# An arginine and its neighbors: shaping a minibinder for an HNH protein

An arginine sits on a helix at one side of this binding site, offering a partner both a positive charge and a long hydrocarbon stem. Nearby lie leucines, isoleucines and a cysteine-bearing loop. The target is an HNH endonuclease signature motif containing protein from Atopobiaceae, possibly a single domain of it.

Target sequence: MATDPRRKNGARRNAIRKRIASLGLPCALCGAPIDYTLGAGEPLSFEVDEIVPVSLGGNPLDISNCQPAHRHCNLKRSNMTMQQWRSREAATKARQAPNKTTTQW

The binder is an 88-residue miniprotein that meets the site mainly through its beta strands.

Starting sequence: DKLEKVYELLKKELPGAKFHLNYFPETKRIYLWAFSEKDGNIIMVAVEFRQKGDKFEILKISIMPEGKKPEELRKRAEKIIEKIKALQ

Predicted structure:
Amino acid sequence: MATDPRRKNGARRNAIRKRIASLGLPCALCGAPIDYTLGAGEPLSFEVDEIVPVSLGGNPLDISNCQPAHRHCNLKRSNMTMQQWRSREAATKARQAPNKTTTQW
Amino acid sequence: DKLEKVYELLKKELPGAKFHLNYFPETKRIYLWAFSEKDGNIIMVAVEFRQKGDKFEILKISIMPEGKKPEELRKRAEKIIEKIKALQ
Repeated sequence: MATDPRRKNGARRNAIRKRIASLGLPCALCGAPIDYTLGAGEPLSFEVDEIVPVSLGGNPLDISNCQPAHRHCNLKRSNMTMQQWRSREAATKARQAPNKTTTQW
Repeated sequence: DKLEKVYELLKKELPGAKFHLNYFPETKRIYLWAFSEKDGNIIMVAVEFRQKGDKFEILKISIMPEGKKPEELRKRAEKIIEKIKALQ
């Protein structure tokens, strides 16, 4: 048997997907809007992302552990915790704005 | 502030609900999401806030009731929305 319960429980996963989509939330990873009409496989299409990754014991059949994300963002997050993800986003912004802490004369 | 008031309201209206908060500082948006499941009935609530100075304003309220008595759940959901709006 596969260790990924998402593959074993497609109908329950689909129900979660529909429920989350009904709220029209933006991507939980990047904050930009999701076009819920995009076809599966599109980089900006809606995917269900686990708040606690399955690899770290998160239950993908528990809707309270699910959030909407772009397919691209979900793949970029991979199996990071949300804390790791947010830390990497913060570090990226600090590199892009090196003068944020300027104590210049 | 309104974020904490909405959170406390939802805790009271949806006992045992699970909450998630997403903050996006570049767009000054906060999303508070609540999920409640009790006796086969589900209520999901999402409240979008925008940060304005040191305060948060409510931009959007989304709710999805689902369950055994859909008319009762819809009425309960409408009351939750009314209470959140009263905090504006």

All structures and binding effects here are computed, and none has been tested in an experiment. Each round makes one or more substitutions in the current lead, which at first is the starting design.

## The face of the sheet

Round 1 tries Lys18Leu/Phe24Asp/Phe35Asn, and predicted binding is severely impaired. In the current lead, Lys18 touches target Ser64, Phe24 lies against target Ala28, Cys30 and Gly31, and Phe35 covers target Ile63 and Ser64. The variant cannot be placed reliably on the target. Trading two rings for small polar groups plausibly costs packing, though the three effects cannot be separated.

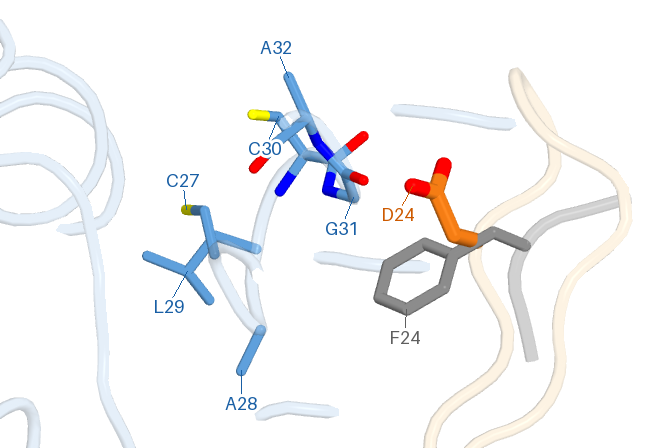
Phe24Asp overlaid on the earlier pose, with the old side chain gray, the new one orange and target Cys27 through Ala32 blue. Here and below, any dashes link polar atoms that lie close in one sampled model; the text goes by what most predictions agree on, which may be fewer bonds.

Round 2 makes Phe35Trp, probably a worse binder according to the prediction. Phenylalanine rests on target Ile63 and Ser64, whereas tryptophan yields no dependable bound structure. The larger ring may not fit there.

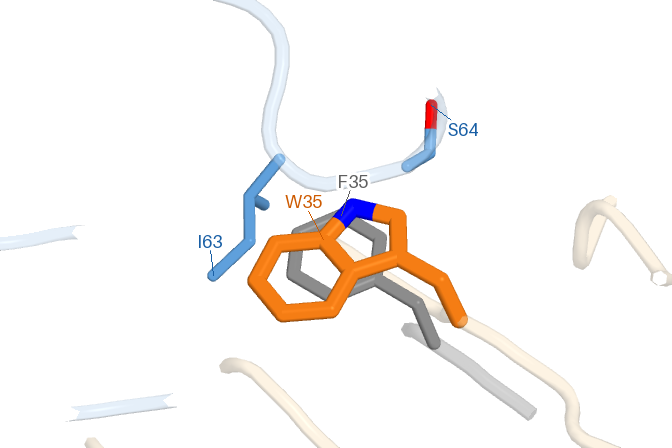
Phe35Trp beside target Ile63 and Ser64.

What Phe24Tyr/Phe35Met/Met44Lys produces in round 3 is much weaker predicted binding, with no settled orientation. Besides altering both rings, it replaces Met44, which nestles among target Arg19, Ile20, Leu23 and Ile63. Lysine would bring positive charge into greasy surroundings beside an arginine, a possible cause that this round does not isolate.

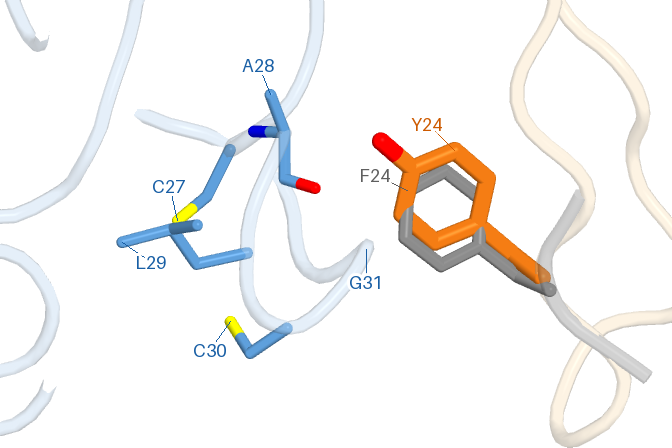
Phe24Tyr overlaid on the earlier pose, near target Cys27 through Gly31.

With Ile63Leu/Met64Gln/Glu66Arg in place for round 4, the binder is predicted to fall far short of the current lead. Beforehand, its own Ile63 only grazes target Leu23, while Met64 leans on target Arg19 and Glu66 forms a salt bridge with it. No convincing complex emerges, perhaps because both of these partners of the arginine change at once.

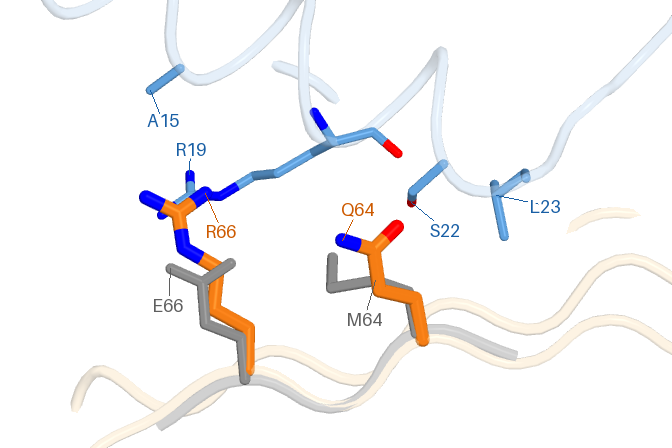
Met64Gln/Glu66Arg overlaid on the earlier pose, near target Arg19, Ser22 and Leu23.

In round 5, the Met44Tyr form is predicted to perform far worse than the current lead. Flexible methionine can bend between target Arg19, Ile20, Leu23 and Ile63. A rigid ring with a polar tip may suit that space poorly, although the variant's placement is too uncertain to tell.

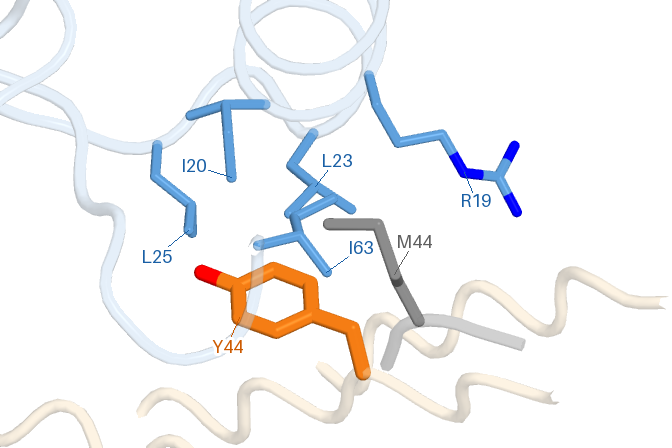
Met44Tyr among target Arg19, Ile20, Leu23, Leu25 and Ile63.

Phe24Gly, in round 6, sharply weakens modeled binding. Glycine leaves no side chain to cover target Ala28, Cys30 and Gly31, and the binder loses its defined position. Lost packing is a likely reason, and glycine may also loosen the strand.

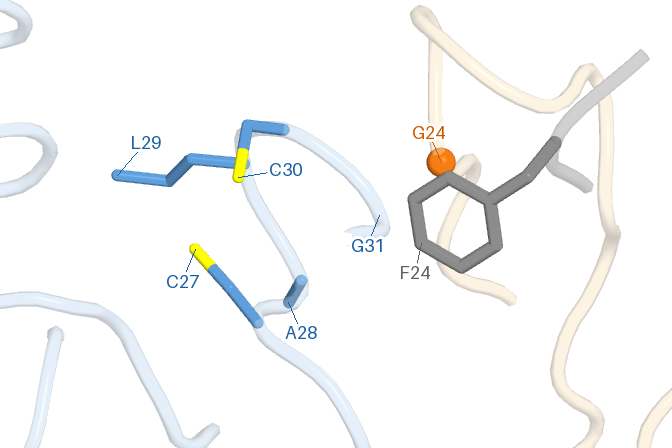
Phe24Gly against target Cys27 through Gly31.

## Around target Ser64 and Arg19

Round 7 tests Phe35Met, and predicted binding is essentially unchanged. Methionine keeps the contacts with target Ile63 and Ser64, suggesting that an aromatic ring is optional here. Binder Lys18 gains a salt bridge to target Asp62, and binder Asn22 a hydrogen bond to target Arg86, without a clear net benefit. The substitution is not kept.

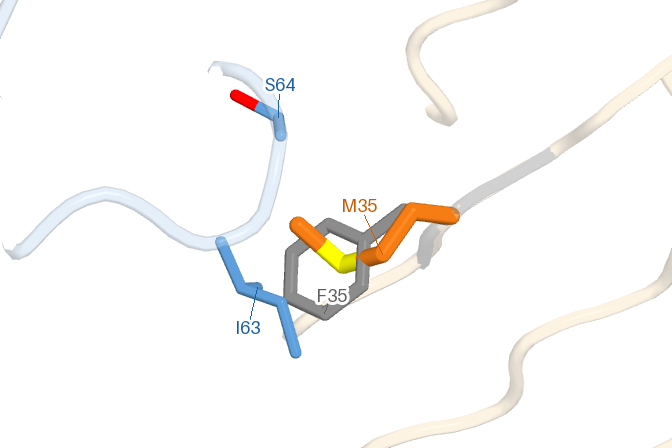
Phe35Met beside target Ile63 and Ser64.

Round 8 brings Lys18Tyr, computed to be a probably neutral change. Tyrosine touches target Ser64 as lysine does, so the charge seems dispensable. Binder Ala46 picks up target Leu23, while binder Trp33 lets go of target Gln67. The starting design remains the current lead.

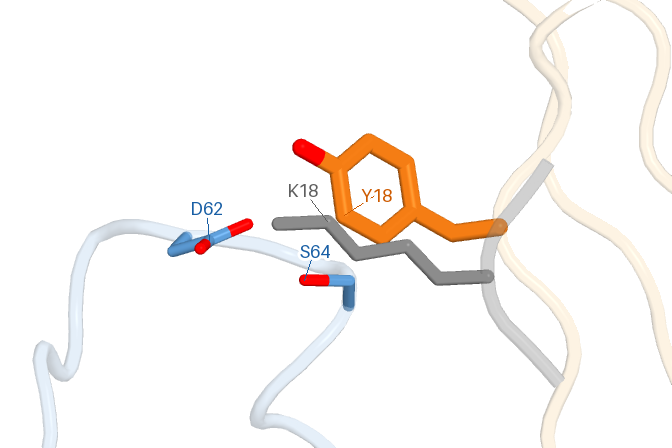
Lys18Tyr near target Asp62 and Ser64.

What Glu66Arg produces alone in round 9 is far weaker predicted binding. The glutamate's salt bridge to target Arg19 is no longer possible, and no reliable complex forms. Repulsion between the arginines is a natural explanation, and this substitution could be enough to account for round 4.

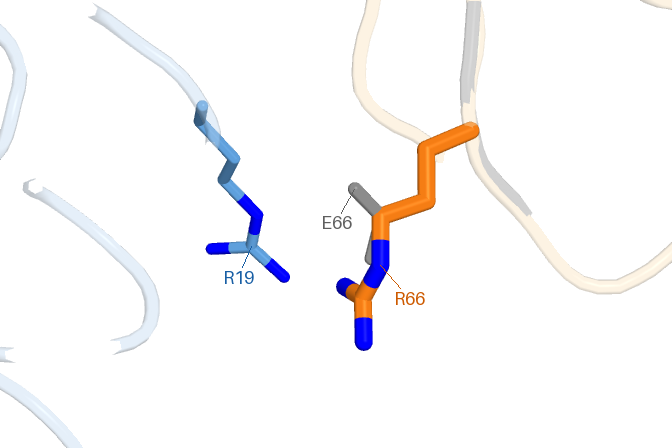
Glu66Arg overlaid on the earlier pose, with target Arg19.

## The center of the interface and the fourth strand

With Trp33Arg in place in round 10, the binder is predicted to outbind the current lead by a wide margin, and it takes over. Tryptophan touches target Ile20, Leu23, Cys66 and Gln67. Arginine keeps the Leu23 contact and hydrogen-bonds to the backbone of target Cys66, so its long stem and polar tip may better match this partly polar spot. The gain comes even though binder His20 loses its bond to the target Ser64 backbone and binder Met44 loses touch with target Ile20.

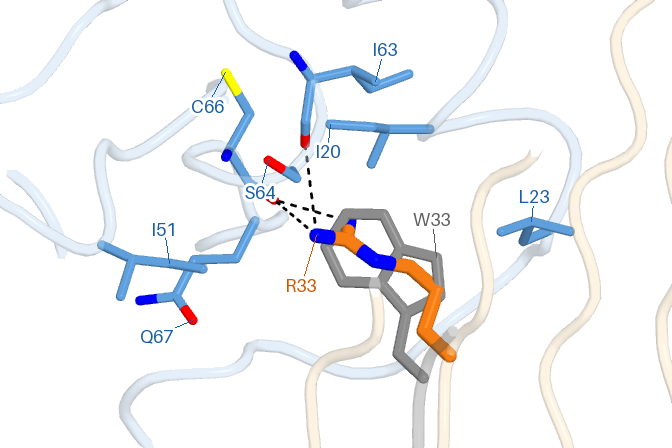
Trp33Arg among target residues including Ile20, Leu23, Cys66 and Gln67.

In round 11, the Arg33Lys/Met44Phe/Glu66Asp form is predicted to perform far worse than the current lead. Lysine lacks the bond to target Cys66 and merely brushes target Leu25, Ala28 and Gln67. Phe44 holds target Leu23 but gives up Arg19 and Ile63. Asp66 preserves its salt bridge, so suspicion falls mainly on the other two substitutions.

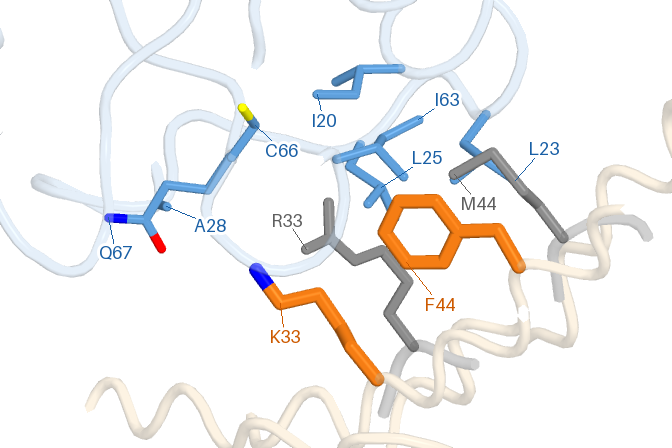
Arg33Lys/Met44Phe near target Leu23, Leu25, Ile63, Cys66 and Gln67.

Pro65Tyr, in round 12, improves predicted binding and is carried forward. Neither residue makes steady contact with the target, though neighboring binder Met64 now reaches target Leu23. The effect may be indirect, since replacing proline can let a strand adopt a more regular shape.

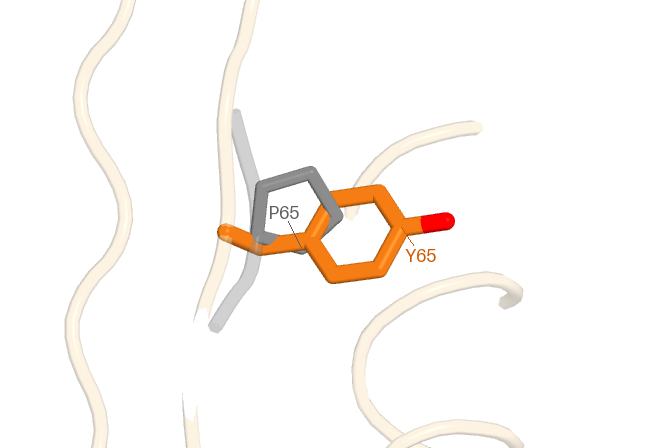
Pro65Tyr, with no target residue close enough to be drawn.

## The first strand and the loop beyond it

Round 13 combines Phe24Leu/Glu26Met/Glu66Asp, and modeled binding is impaired. Leu24 retains target Ala28 but loses Cys30 and Gly31. Met26 touches target Glu89 in place of a salt bridge to target Lys93, and the shorter Asp66 hardly reaches target Arg19. New hydrogen bonds from binder Asn22 and Arg33 apparently do not compensate.

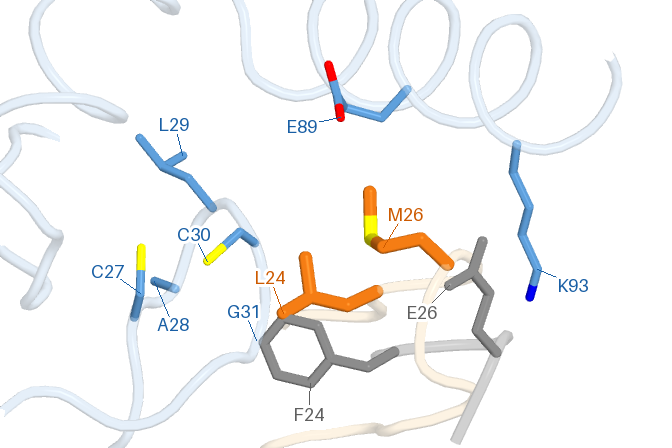
Phe24Leu/Glu26Met with target Cys27 through Gly31, Glu89 and Lys93.

Round 14 makes Glu26Asp, probably neutral for binding by the prediction. The shorter acid still rests against target Lys93 and forms the salt bridge, so this binder loop seems to accommodate either length. The current lead stays as it is.

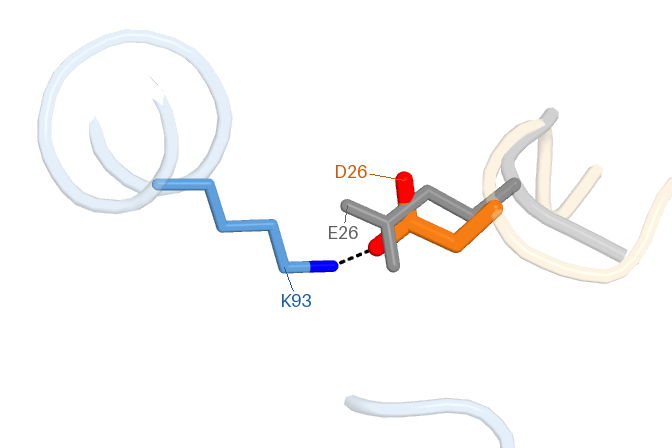
Glu26Asp beside target Lys93.

What His20Phe produces in round 15 is much weaker predicted binding. In the current lead, histidine touches target Ile51 and hydrogen-bonds to target Gln67. Phenylalanine contacts target Ile51 and Ser64, but its ring cannot supply that bond, which may explain the drop. Binder Met44 also loses contact with target Arg19.

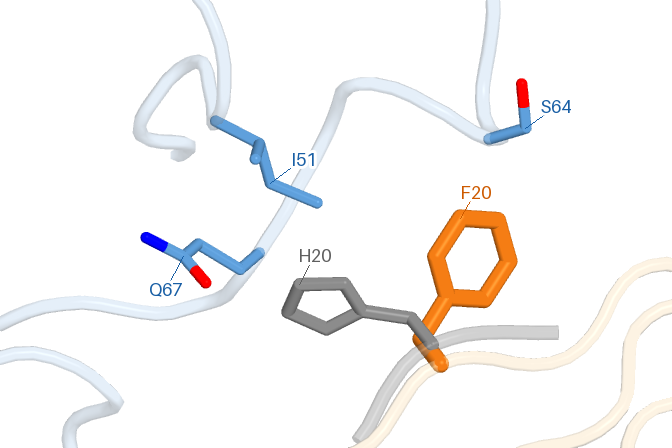
His20Phe among target Ile51, Ser64 and Gln67.

## The second strand and its neighbors

With Lys5Glu/Glu26Asp/Phe35Val in place for round 16, the binder is expected to outbind the current lead, and all three substitutions are kept. Valine, a natural strand former, touches target Ile63 and Ser64, where Phe35 by now touches only Ile63. Asp26 keeps the bridge to target Lys93, and binder position 5, on a helix, has no steady target contact either way.

Elsewhere, binder His20 switches its bond from target Gln67 back to the Ser64 backbone, Met44 regains target Ile20, and Glu37 comes near the like-charged target Asp62. Glu26Asp is neutral alone, but the credit cannot be assigned to either of the others.

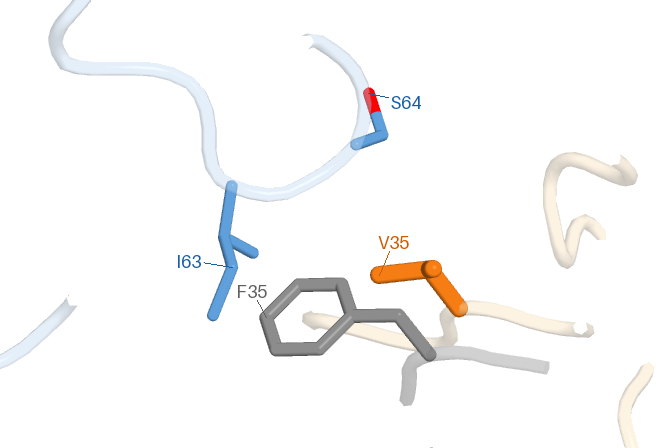
Phe35Val beside target Ile63 and Ser64.

Round 17 repeats His20Phe on this new background, and the variant is predicted to perform worse than the current lead. Phenylalanine again meets target Ile51 and Ser64, this time sacrificing the bond to the Ser64 backbone. Binder Lys18 and Ser62 gain hydrogen bonds, yet both tests suggest that the polar ring is the better fit.

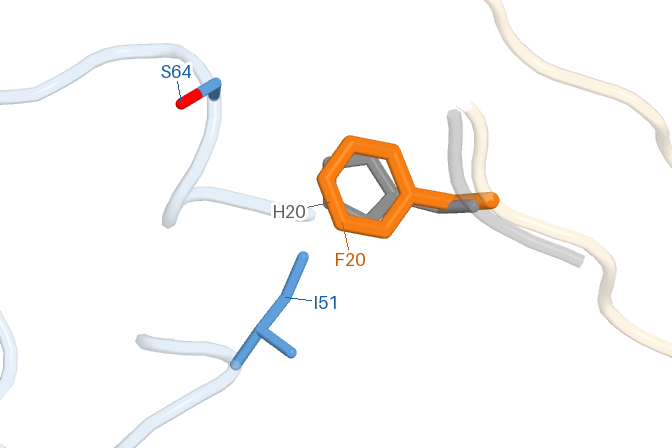
His20Phe near target Ile51 and Ser64.

Asp26Glu/Glu37Leu/Glu66Leu, in round 18, greatly weakens predicted binding. Glu26 maintains the bridge to target Lys93, and Leu37 exchanges an awkward charge near target Asp62 for contact with target Ile63. Leu66, however, only skims target Arg19. That lost salt bridge is the likeliest cause, in keeping with round 9, though it is not isolated here.

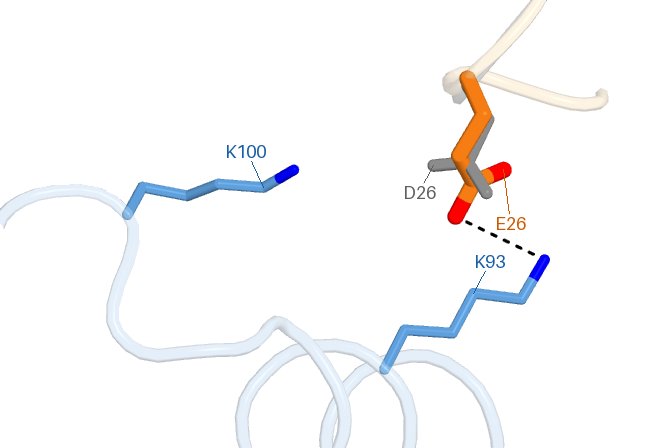
Asp26Glu with target Lys93 and Lys100.

Round 19 tries Tyr23Thr/Arg33Trp/Met44Trp, and predicted binding is about unchanged. Trp33 swaps the bond to target Cys66 for contacts with target Leu25, Ala28 and Pro68. Trp44 keeps target Ile20, Leu23 and Ile63, trading Arg19 for Leu25. Thr23 grazes target Arg86, where tyrosine has no steady contact, and binder Phe24 gains that arginine while losing target Ala28. The new packing may offset the lost bond, and a large ring at binder position 44 is evidently tolerable in this combination. The current lead is retained.

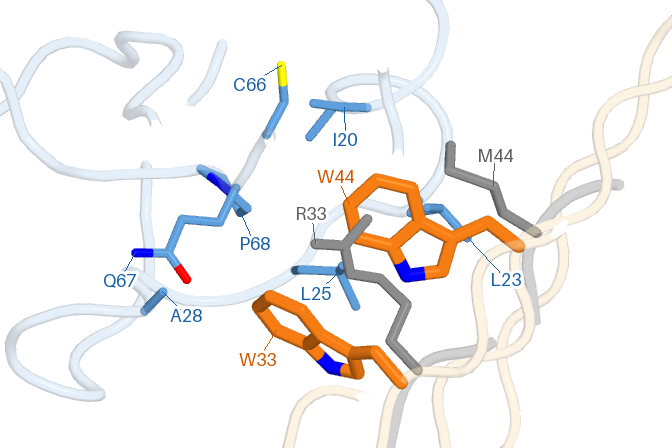
Arg33Trp/Met44Trp among target Ile20, Leu23, Leu25, Ala28, Cys66 and Pro68.

## The whole interface

The best design is the one from round 16. It carries Lys5Glu/Glu26Asp/Trp33Arg/Phe35Val/Pro65Tyr, has a confidently modeled interface and is predicted to bind far better than the start.

Final sequence: DKLEEVYELLKKELPGAKFHLNYFPDTKRIYLRAVSEKDGNIIMVAVEFRQKGDKFEILKISIMYEGKKPEELRKRAEKIIEKIKALQ

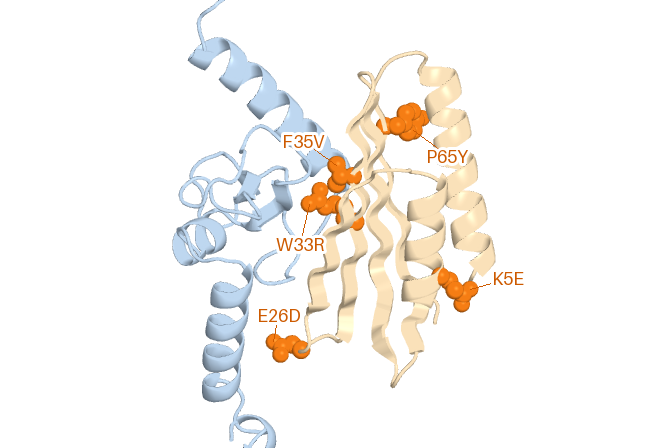
The final complex, with the target pale blue, the binder pale orange and side chains that differ from the start as orange spheres.

The predictions favor a largely hydrophobic sheet with well-placed hydrogen bonds. On the binder, that means Phe24 over the target loop around Cys30, Met44 among target Ile20, Leu23 and Ile63, and a nonpolar residue no larger than phenylalanine at position 35. Binder Arg33 and His20 supply the bonds, reaching the target backbone at Cys66 and Ser64.

The target's positive charges are best met by acids: glutamate at binder position 66 for Arg19, and either acid at position 26 for Lys93. Away from direct contact, tyrosine is favored over proline at binder position 65. The predictions argue against removing the ring at 24, putting phenylalanine at 20, tryptophan at 35 or tyrosine at 44, and reversing or probably even neutralizing the charge that faces target Arg19.